Working through mutations in a 72-residue minibinder against a DUF6879 domain-containing protein

The target is a DUF6879 domain-containing protein from Actinomycetota.

Target sequence: MSDATARGVSFRRARVVSEPASAYIRYEHACTYQNVAAGELVRWLPRRKASDLALPGNDFWLFDERLIMWNHFTGEGASAGPEMDEREDVAKFCAAAFDAVWERATPHEEYGI

Starting binder: SHLSENPITIEEHLRMQREAVRFLMEEGLVTAEDIQAGGPVRVELPSGRIQHVMPNDLEVAKTLVEYERAKQ

This is the structural model for those sequences.
């Protein structure tokens, strides 16, 4: 789950992950120091700590709290394409879900994998 | 991250990254130097708007370029 804002080049990224982590998530975690060095704020939340959250069903980017880019995947781990979505009520739901995850999640530097 | 049954493989992720780099460079929207600098990469969208993305998120920039072109 990712959120992009237009304030300078400041981005926030929240990843909700199952543990023990998949090979992909371990790869992403190992590479994330680059994002942090570039100024992105990155936090991690184990899925077990998200049981009571109302989250969108798919990974997404949200731009300017308005434009959604859904990330779809096949059951085999290939990209099934992006889907763009400009519905205001859905963007508001995504923003609220992102903030709920963010508040609960652990900063990258403190999250061991 | 994902919240459903949509696991991406490392190989597919890297393939998408390579394709995005190729696309953006061929279109003259990014340079190798921009990517190698290690900070946010500036991409001018068809609308004239400037989008910044991290170097490992260039597929996002490619998608936004394609989306805006399709709206033409």
């Amino acid at each position: 789950m990712s959120d992009a804002t237009a304030r300078g080049v400041s981005f926030r990224r929240a990843r909700v992950v199952s543990e023990p982590a998949s090979a992909y998530i371990r790869y992403e975690h190992a590479c994330t120091y680059q994002n942090v060095a570039a100024g992105e704020l990155v936090r991690w939340l184990p899925r077990r700590k998200a049981s009571d959250l109302a989250l969108p069903g798919n990974d997404f980017w949200l731009f300017d709290e308005r434009l959604i880019m859904w990330n779809h995947f096949t059951g085999e781990g290939a990209s099934a394409g992006p889907e763009m979505d400009e519905r205001e009520d859905v963007a508001k739901f995504c923003a609220a879900a992102f903030d709920a995850v963010w508040e609960r999640a652990t900063p990258h530097e403190e999250y061991g994998i | 991250s994902h919240l459903s049954e949509n696991p991406i493989t490392i190989e597919e992720h890297l393939r998408m990254q390579r394709e995005a780099v190729r696309f953006l460079m061929e279109e003259g929207l990014v340079t190798a130097e921009d990517i190698q600098a290690g900070g946010p990469v500036r991409v001018e969208l068809p609308s004239g708007r400037i989008q910044h993305v991290m170097p490992n998120d260039l597929e996002v920039a490619k998608t936004l370029v394609e989306y805006e072109r399709a709206k033409q």

Every structure and binding effect below is computed, not measured, so plausible as they may look, treat them all as predictions.

The first variant is D57E. D57 sits in a binder loop, where it forms a salt bridge with target R13 and rests on target W61, with the like charge of target E40 nearby. Against the target, D57E is predicted to make for a worse binder, so the start remains the best design so far. E57 keeps the R13 and W61 contacts, but its charge now lies close to target E28. The longer side chain probably suits this spot less well.

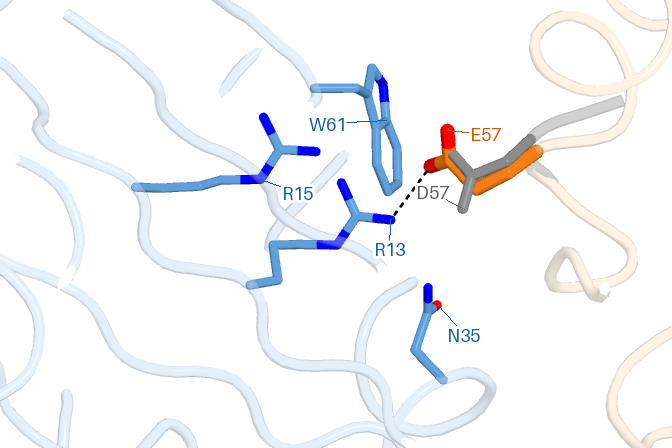
Close-up of D57E, with the old side chain in gray, the new one in orange and target residues R13, R15, N35 and W61 in blue. Throughout, dashed lines are the polar contacts of just the one model drawn; a bond that most other predictions lack is treated as absent in the text.

Next come S1K, N6F, E12T and Y67F together. S1 has only a faint contact with target M1, and N6 sits against F73. E12 lies on A78 and hydrogen-bonds to the backbone of S79, while Y67 covers L67 and M84 and hydrogen-bonds to E86. Computed for the four: weaker binding to the target, and the start stays. F6 reaches target N58 and D59 as well as F73, and T12 bonds to the G77 backbone instead. F67 loses the bond to E86, a likely cost, though the bundle can't be split.

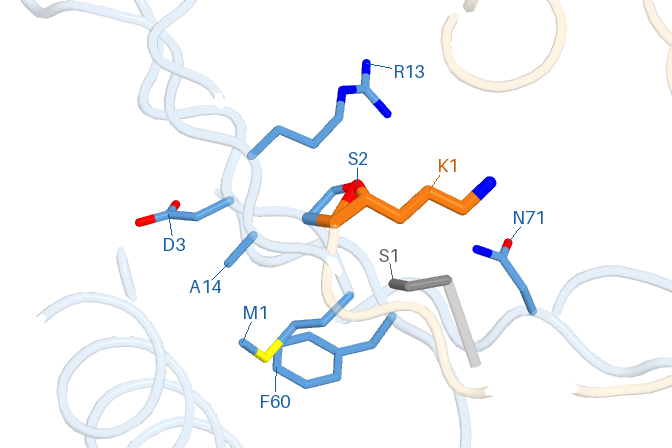
Close-up of S1K, with target residues M1, S2, D3, R13, A14, F60 and N71.

The next variant combines L3F, N6S, P7E and I8A near the binder's N-terminus. L3 and P7 have only slight contacts, N6 touches target F73, and I8 lies on Y24 and F73. The predicted interface is likely better than that of the best design so far, so all four mutations carry forward. F3 now packs against target V16, L55, F60 and V101, and its backbone pairs with F60. S6 hydrogen-bonds to D59, E7 to S22, and A8 keeps both its contacts. The aromatic ring filling a nonpolar patch probably helps, but no single mutation can take the credit.

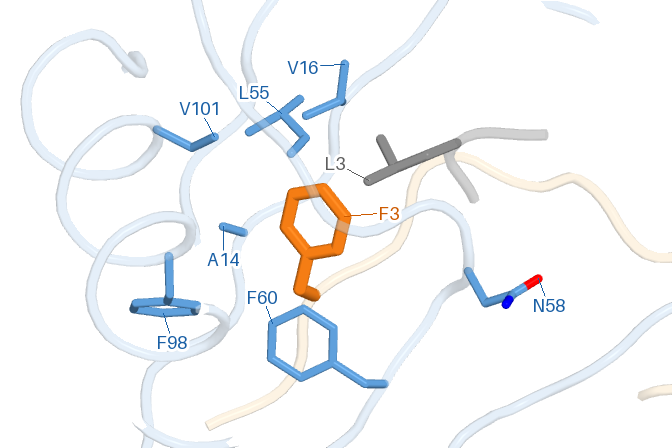
Close-up of L3F, with target residues A14, V16, L55, N58, F60, F98 and V101.

On that background, consider E7K, R49L, M54F and V60I. E7 bonds to target S22 and sits on Y24 and I25. R49 forms a salt bridge with D64, with R66 close by. M54 covers F11, A38 and E40, and V60 covers W61, F63 and M69. Against the target, this set is predicted to make for a much worse binder and is dropped. F54 and I60 keep their predecessors' contacts, but K7 loses the S22 bond and L49 can't replace the salt bridge. Those polar losses probably matter.

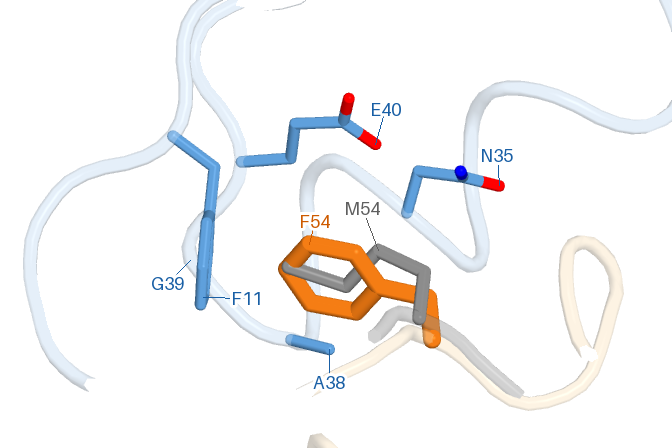
Close-up of M54F, with target residues F11, N35, A38, G39 and E40.

Now F3V, S4R, A8Y and R42K. F3 has the nonpolar contacts described above. S4 pairs through its backbone with target A14 and V16, hydrogen-bonds to R15 and rests on D59. A8 touches Y24 and F73, and R42 only grazes M1. Computed for this variant: weaker binding to the target, so it isn't kept. Y8 adds A78 and S79, but V3 and R4 lose their listed contacts, and backbone bonds at S1 and H2 go too. R4 ends up near target R47, where like charges probably don't help.

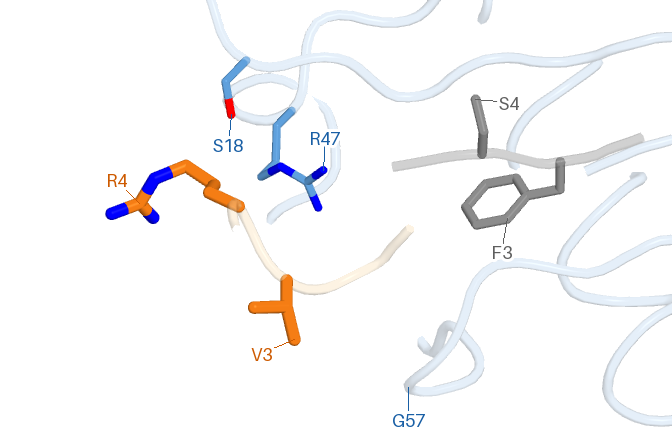
Close-up of F3V and S4R, with target residues S18, R47 and G57.

T63I is a single mutation on the binder's last helix, where T63 packs against target M69 and P82. The predicted interface is likely equal to that of the best design so far, which stays unchanged. I63 touches the same two residues, so the extra nonpolar bulk seems to be tolerated without gaining anything.

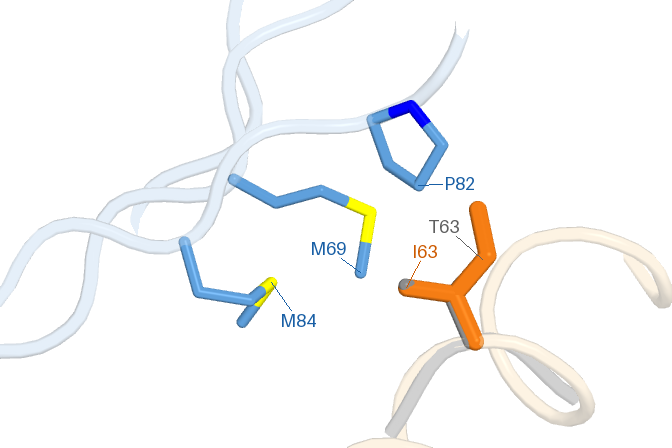
Close-up of T63I, with target residues M69, P82 and M84.

The next set is F3Y, S4T, G38R and R42H. F3 and S4 have the contacts already given, while G38 and R42 only graze target A38 and M1. Against the target, the set is predicted to make for a worse binder, and the best design so far stands. Y3 keeps F60, V16 and V101 but loses L55. T4 keeps its backbone pairing and bonds to D59 instead of R15. R38 and H42 hold nothing steadily. The tyrosine's added hydroxyl may sit poorly in a nonpolar patch.

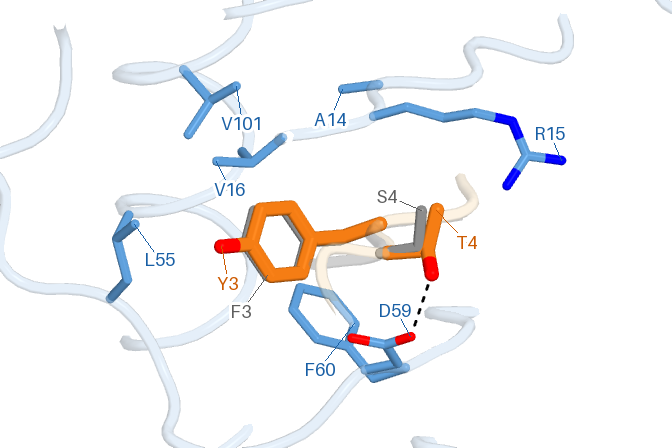
Close-up of F3Y and S4T, with target residues A14, R15, V16, L55, D59, F60 and V101.

F3L, A8V, R42Q and D57T come next, touching the F3 patch, the A8 contacts with target Y24 and F73, the edge near M1, and the D57 salt bridge with R13. Computed for the four: much weaker binding to the target, so none is kept. L3 shifts towards A14, A97 and F98, and V8 adds G77. T57 still touches W61 but has no charge to pair with R13, which is probably part of the loss.

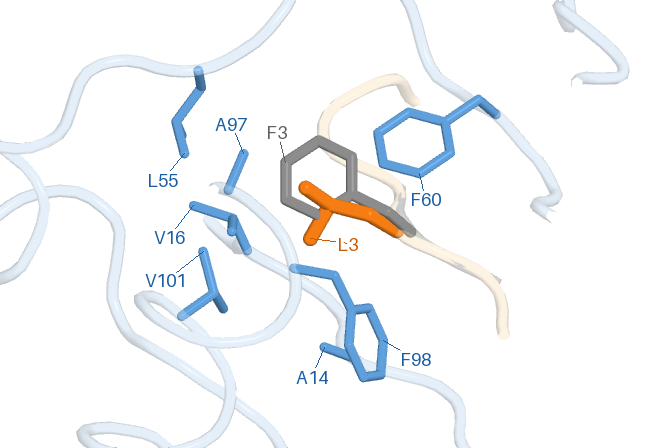
Close-up of F3L, with target residues A14, V16, L55, F60, A97, F98 and V101.

S1E and I10M follow. S1 pairs through its backbone with target L62 and touches F98, while I10, on the first helix, packs against Y24 and Y27. The predicted interface is likely worse than that of the best design so far, which is retained. Yet E1 keeps the pairing and gains a salt bridge with R12, and M10 touches the same tyrosines. The contacts don't explain this result.

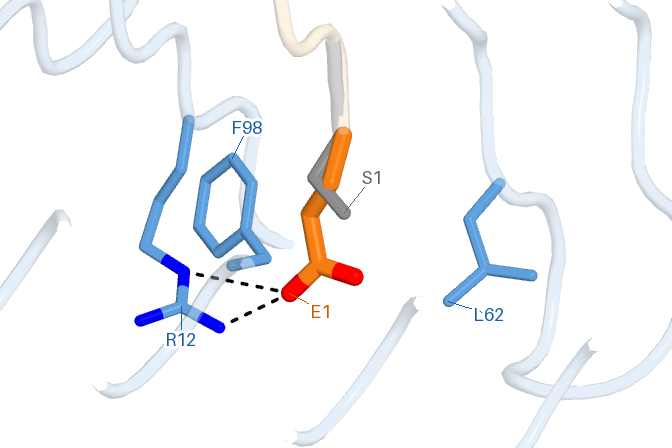
Close-up of S1E, with target residues R12, L62 and F98.

Then E5L and M16R. E5 forms a salt bridge with target R47, and its backbone hydrogen-bonds to R47 and D59. M16, on the first helix, sits against S79. Against the target, the pair is predicted to make for a better binder, and both mutations carry forward. L5 gives up the salt bridge, keeps the backbone bonds and packs against V16, while R16 still touches S79. The nonpolar contact at V16 may outweigh the lost charge pair, but the two mutations weren't separated.

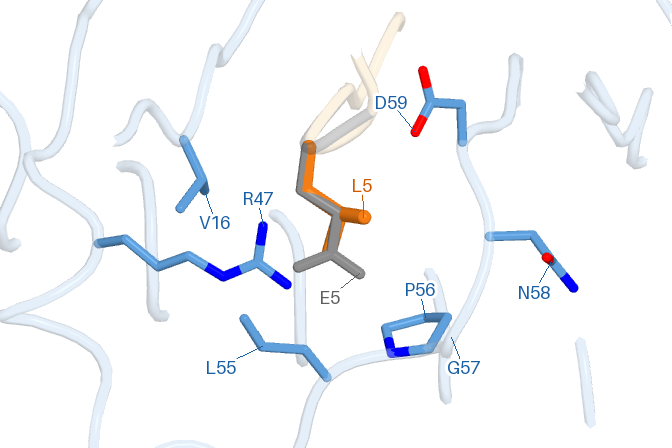
Close-up of E5L, with target residues V16, R47, L55, P56, G57, N58 and D59.

The next pair is H2I and A8I. H2 pairs through its backbone with target R12 and A14, hydrogen-bonds to R13 and lies on R13 and W61. A8 again touches Y24 and F73. Computed for the pair: much weaker binding to the target, so the best design so far doesn't change. I2 keeps the backbone pairing but can't make the side-chain bond to R13, a likely contributor. I8 holds the same contacts as A8.

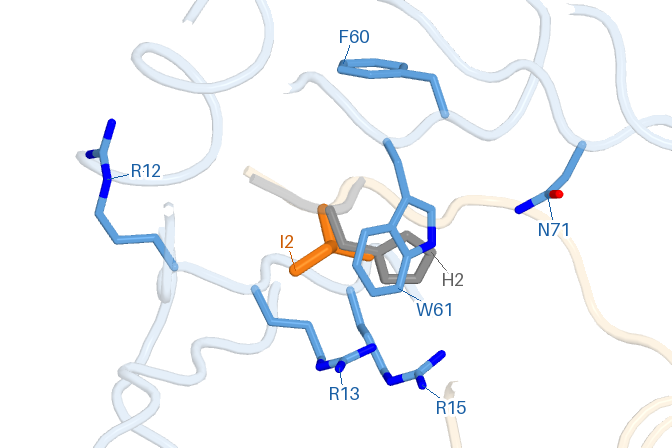
Close-up of H2I, with target residues R12, R13, R15, F60, W61 and N71.

Now F3L, P40A, N56I and D57Y. F3 and D57 have their usual contacts, P40 touches target F11, and N56 hydrogen-bonds to N35. The predicted interface is likely far worse than that of the best design so far, and the set is dropped. L3 still reaches F60 and V101, but A40 loses F11 and I56 loses the N35 bond. Y57 bonds to R13 without the negative charge that pairs with it, probably a poorer match.

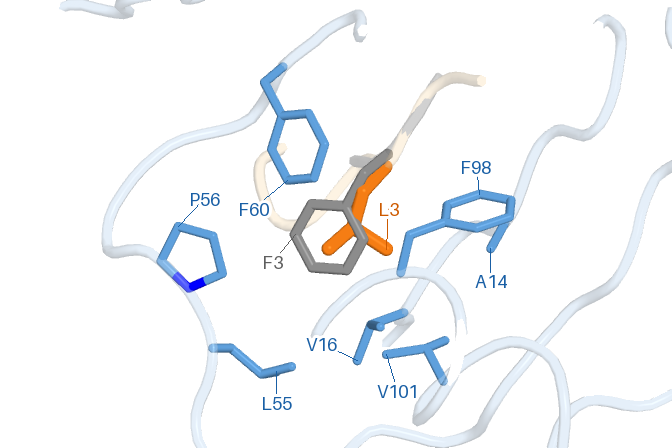
Close-up of F3L, with target residues A14, V16, L55, P56, F60, F98 and V101.

F3H and I10V revisit the nonpolar patch and the two target tyrosines, Y24 and Y27. Against the target, they are predicted to make for a worse binder, so F3 and I10 stay. V10 still touches both tyrosines. H3 keeps F60 and V101 but loses V16 and L55, probably because histidine is more polar than phenylalanine.

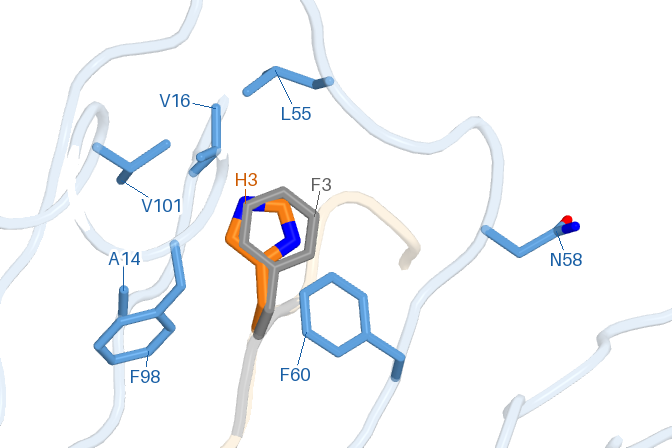
Close-up of F3H, with target residues A14, V16, L55, N58, F60, F98 and V101.

The next variant is E7P, T9S, H13R and K71Q. E7 bonds to target S22, T9 has only light contacts around G77, H13 sits on Y27, and K71 forms a salt bridge with E86. Computed for the four: weaker binding to the target, so none carries forward. S9 pairs with the G77 backbone and R13 forms a salt bridge with E28, but P7 loses the S22 bond and Q71 the E86 salt bridge. Those losses may outweigh the gains.

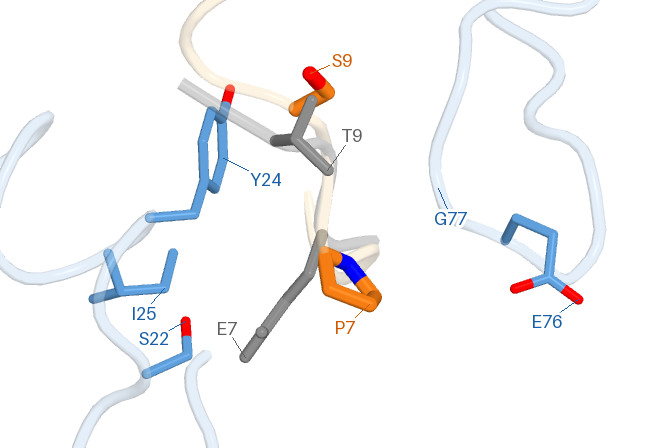
Close-up of E7P and T9S, with target residues S22, Y24, I25, E76 and G77.

A8I and K71A come next, at the contact with target Y24 and F73 and at the salt bridge with E86. The predicted interface is likely worse than that of the best design so far, which stands. I8 adds a touch on G77, while A71 has no steady contact. Losing the charge pair with E86 is the likelier cost.

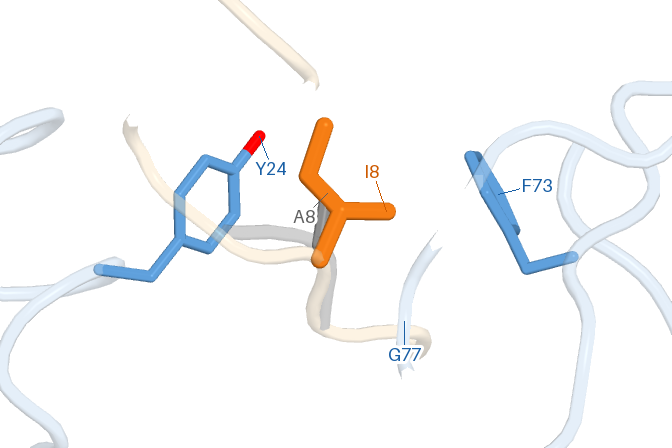
Close-up of A8I, with target residues Y24, F73 and G77.

S4F and E12W both put large aromatics where polar side chains sit: S4 bonds to target R15, and E12 to the backbone of S79. Against the target, the pair is predicted to make for a much worse binder and is dropped. F4 keeps its backbone pairing and spreads over R15, Y24, I25 and D59, while W12 keeps only A78. Both side-chain bonds are gone, which probably hurts.

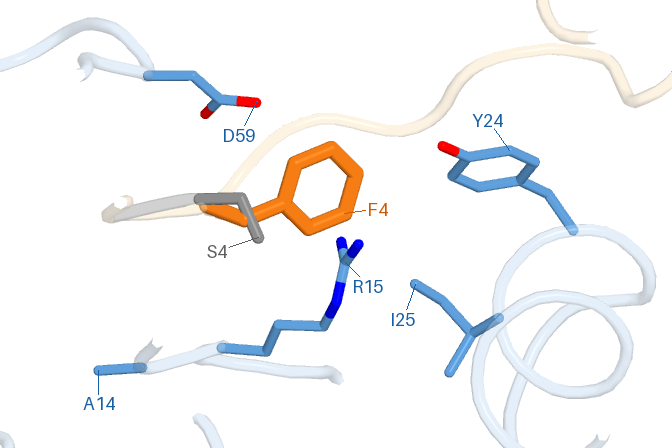
Close-up of S4F, with target residues A14, R15, Y24, I25 and D59.

H13R now stands alone, with H13 on the first helix packing against target Y27. Computed for H13R: tighter binding to the target, and the mutation carries forward. R13 forms a salt bridge with target E28, and that added charge pair is the likely reason.

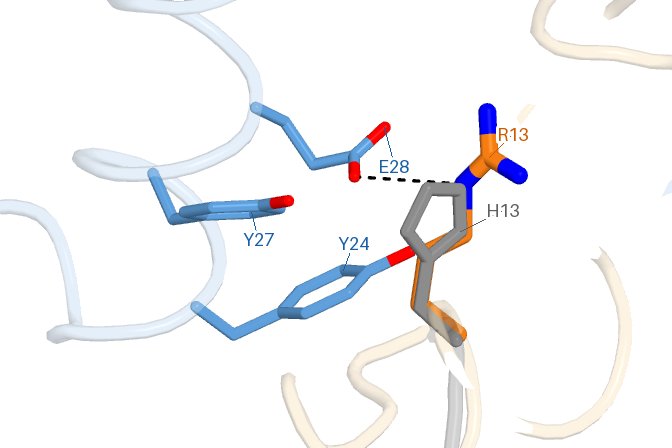
Close-up of H13R, with target residues Y24, Y27 and E28.

Last are S4L and P40I. S4 has its backbone pairing, its bond to target R15 and its contact with D59, while P40 only grazes A38. The predicted interface is likely far worse than that of the best design so far, so neither is kept. I40 gains F11, but L4 loses the R15 bond and the D59 contact, a probable cost among these polar neighbors.

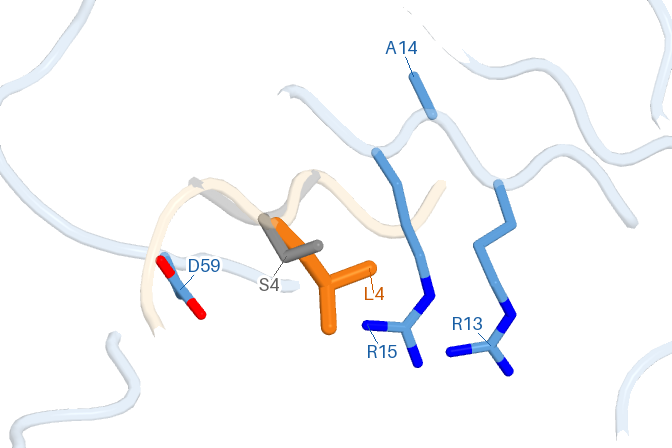
Close-up of S4L, with target residues R13, A14, R15 and D59.

The best design overall is therefore the H13R variant, which carries L3F, N6S, P7E, I8A, E5L, M16R and H13R and is predicted to bind far better than the start.

Final binder: SHFSLSEATIEERLRRQREAVRFLMEEGLVTAEDIQAGGPVRVELPSGRIQHVMPNDLEVAKTLVEYERAKQ

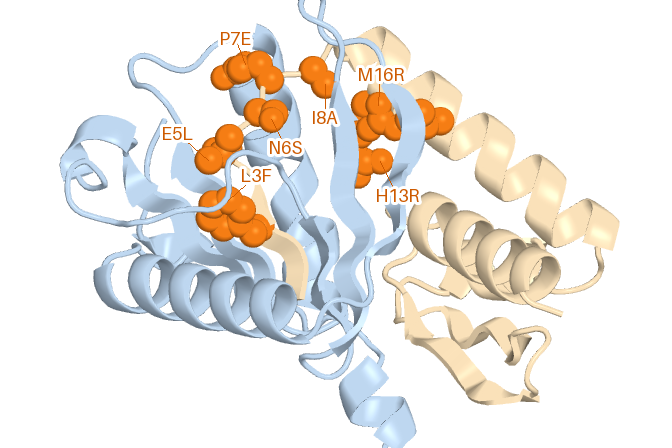
The whole final complex, with the target in pale blue, the binder in pale orange and the side chains that differ from the start as orange spheres.

So what does this target want? The predictions favor a binder whose first strand pairs by backbone with the target around R12, A14, V16, F60 and L62. Position 3 wants phenylalanine against V16, L55, F60 and V101; valine, tyrosine, leucine and histidine all came in weaker sets. Position 4 favors a small polar serine near R15 and D59, and arginine, threonine, phenylalanine and leucine all appeared in losing sets. Keep H2 near R13 and leucine at position 5 by V16, though neither was tested alone.

Charge matters most clearly at two places. Position 57 wants aspartate facing R13, since even glutamate alone is predicted to be worse. Position 13 wants arginine facing E28, the one gain isolated to a single mutation. K71 opposite E86 and E7 beside S22 also look worth keeping, with more doubt because their replacements came in bundles.

On the last helix, V60, T63 and L64 cover nonpolar target residues, and position 63 accepts threonine or isoleucine equally. At position 8, alanine is enough: tyrosine, valine and isoleucine never appeared in an improved set. Avoid trading polar partners for bulk, and don't count contacts alone, since S1E with I10M gained a salt bridge and still came out worse.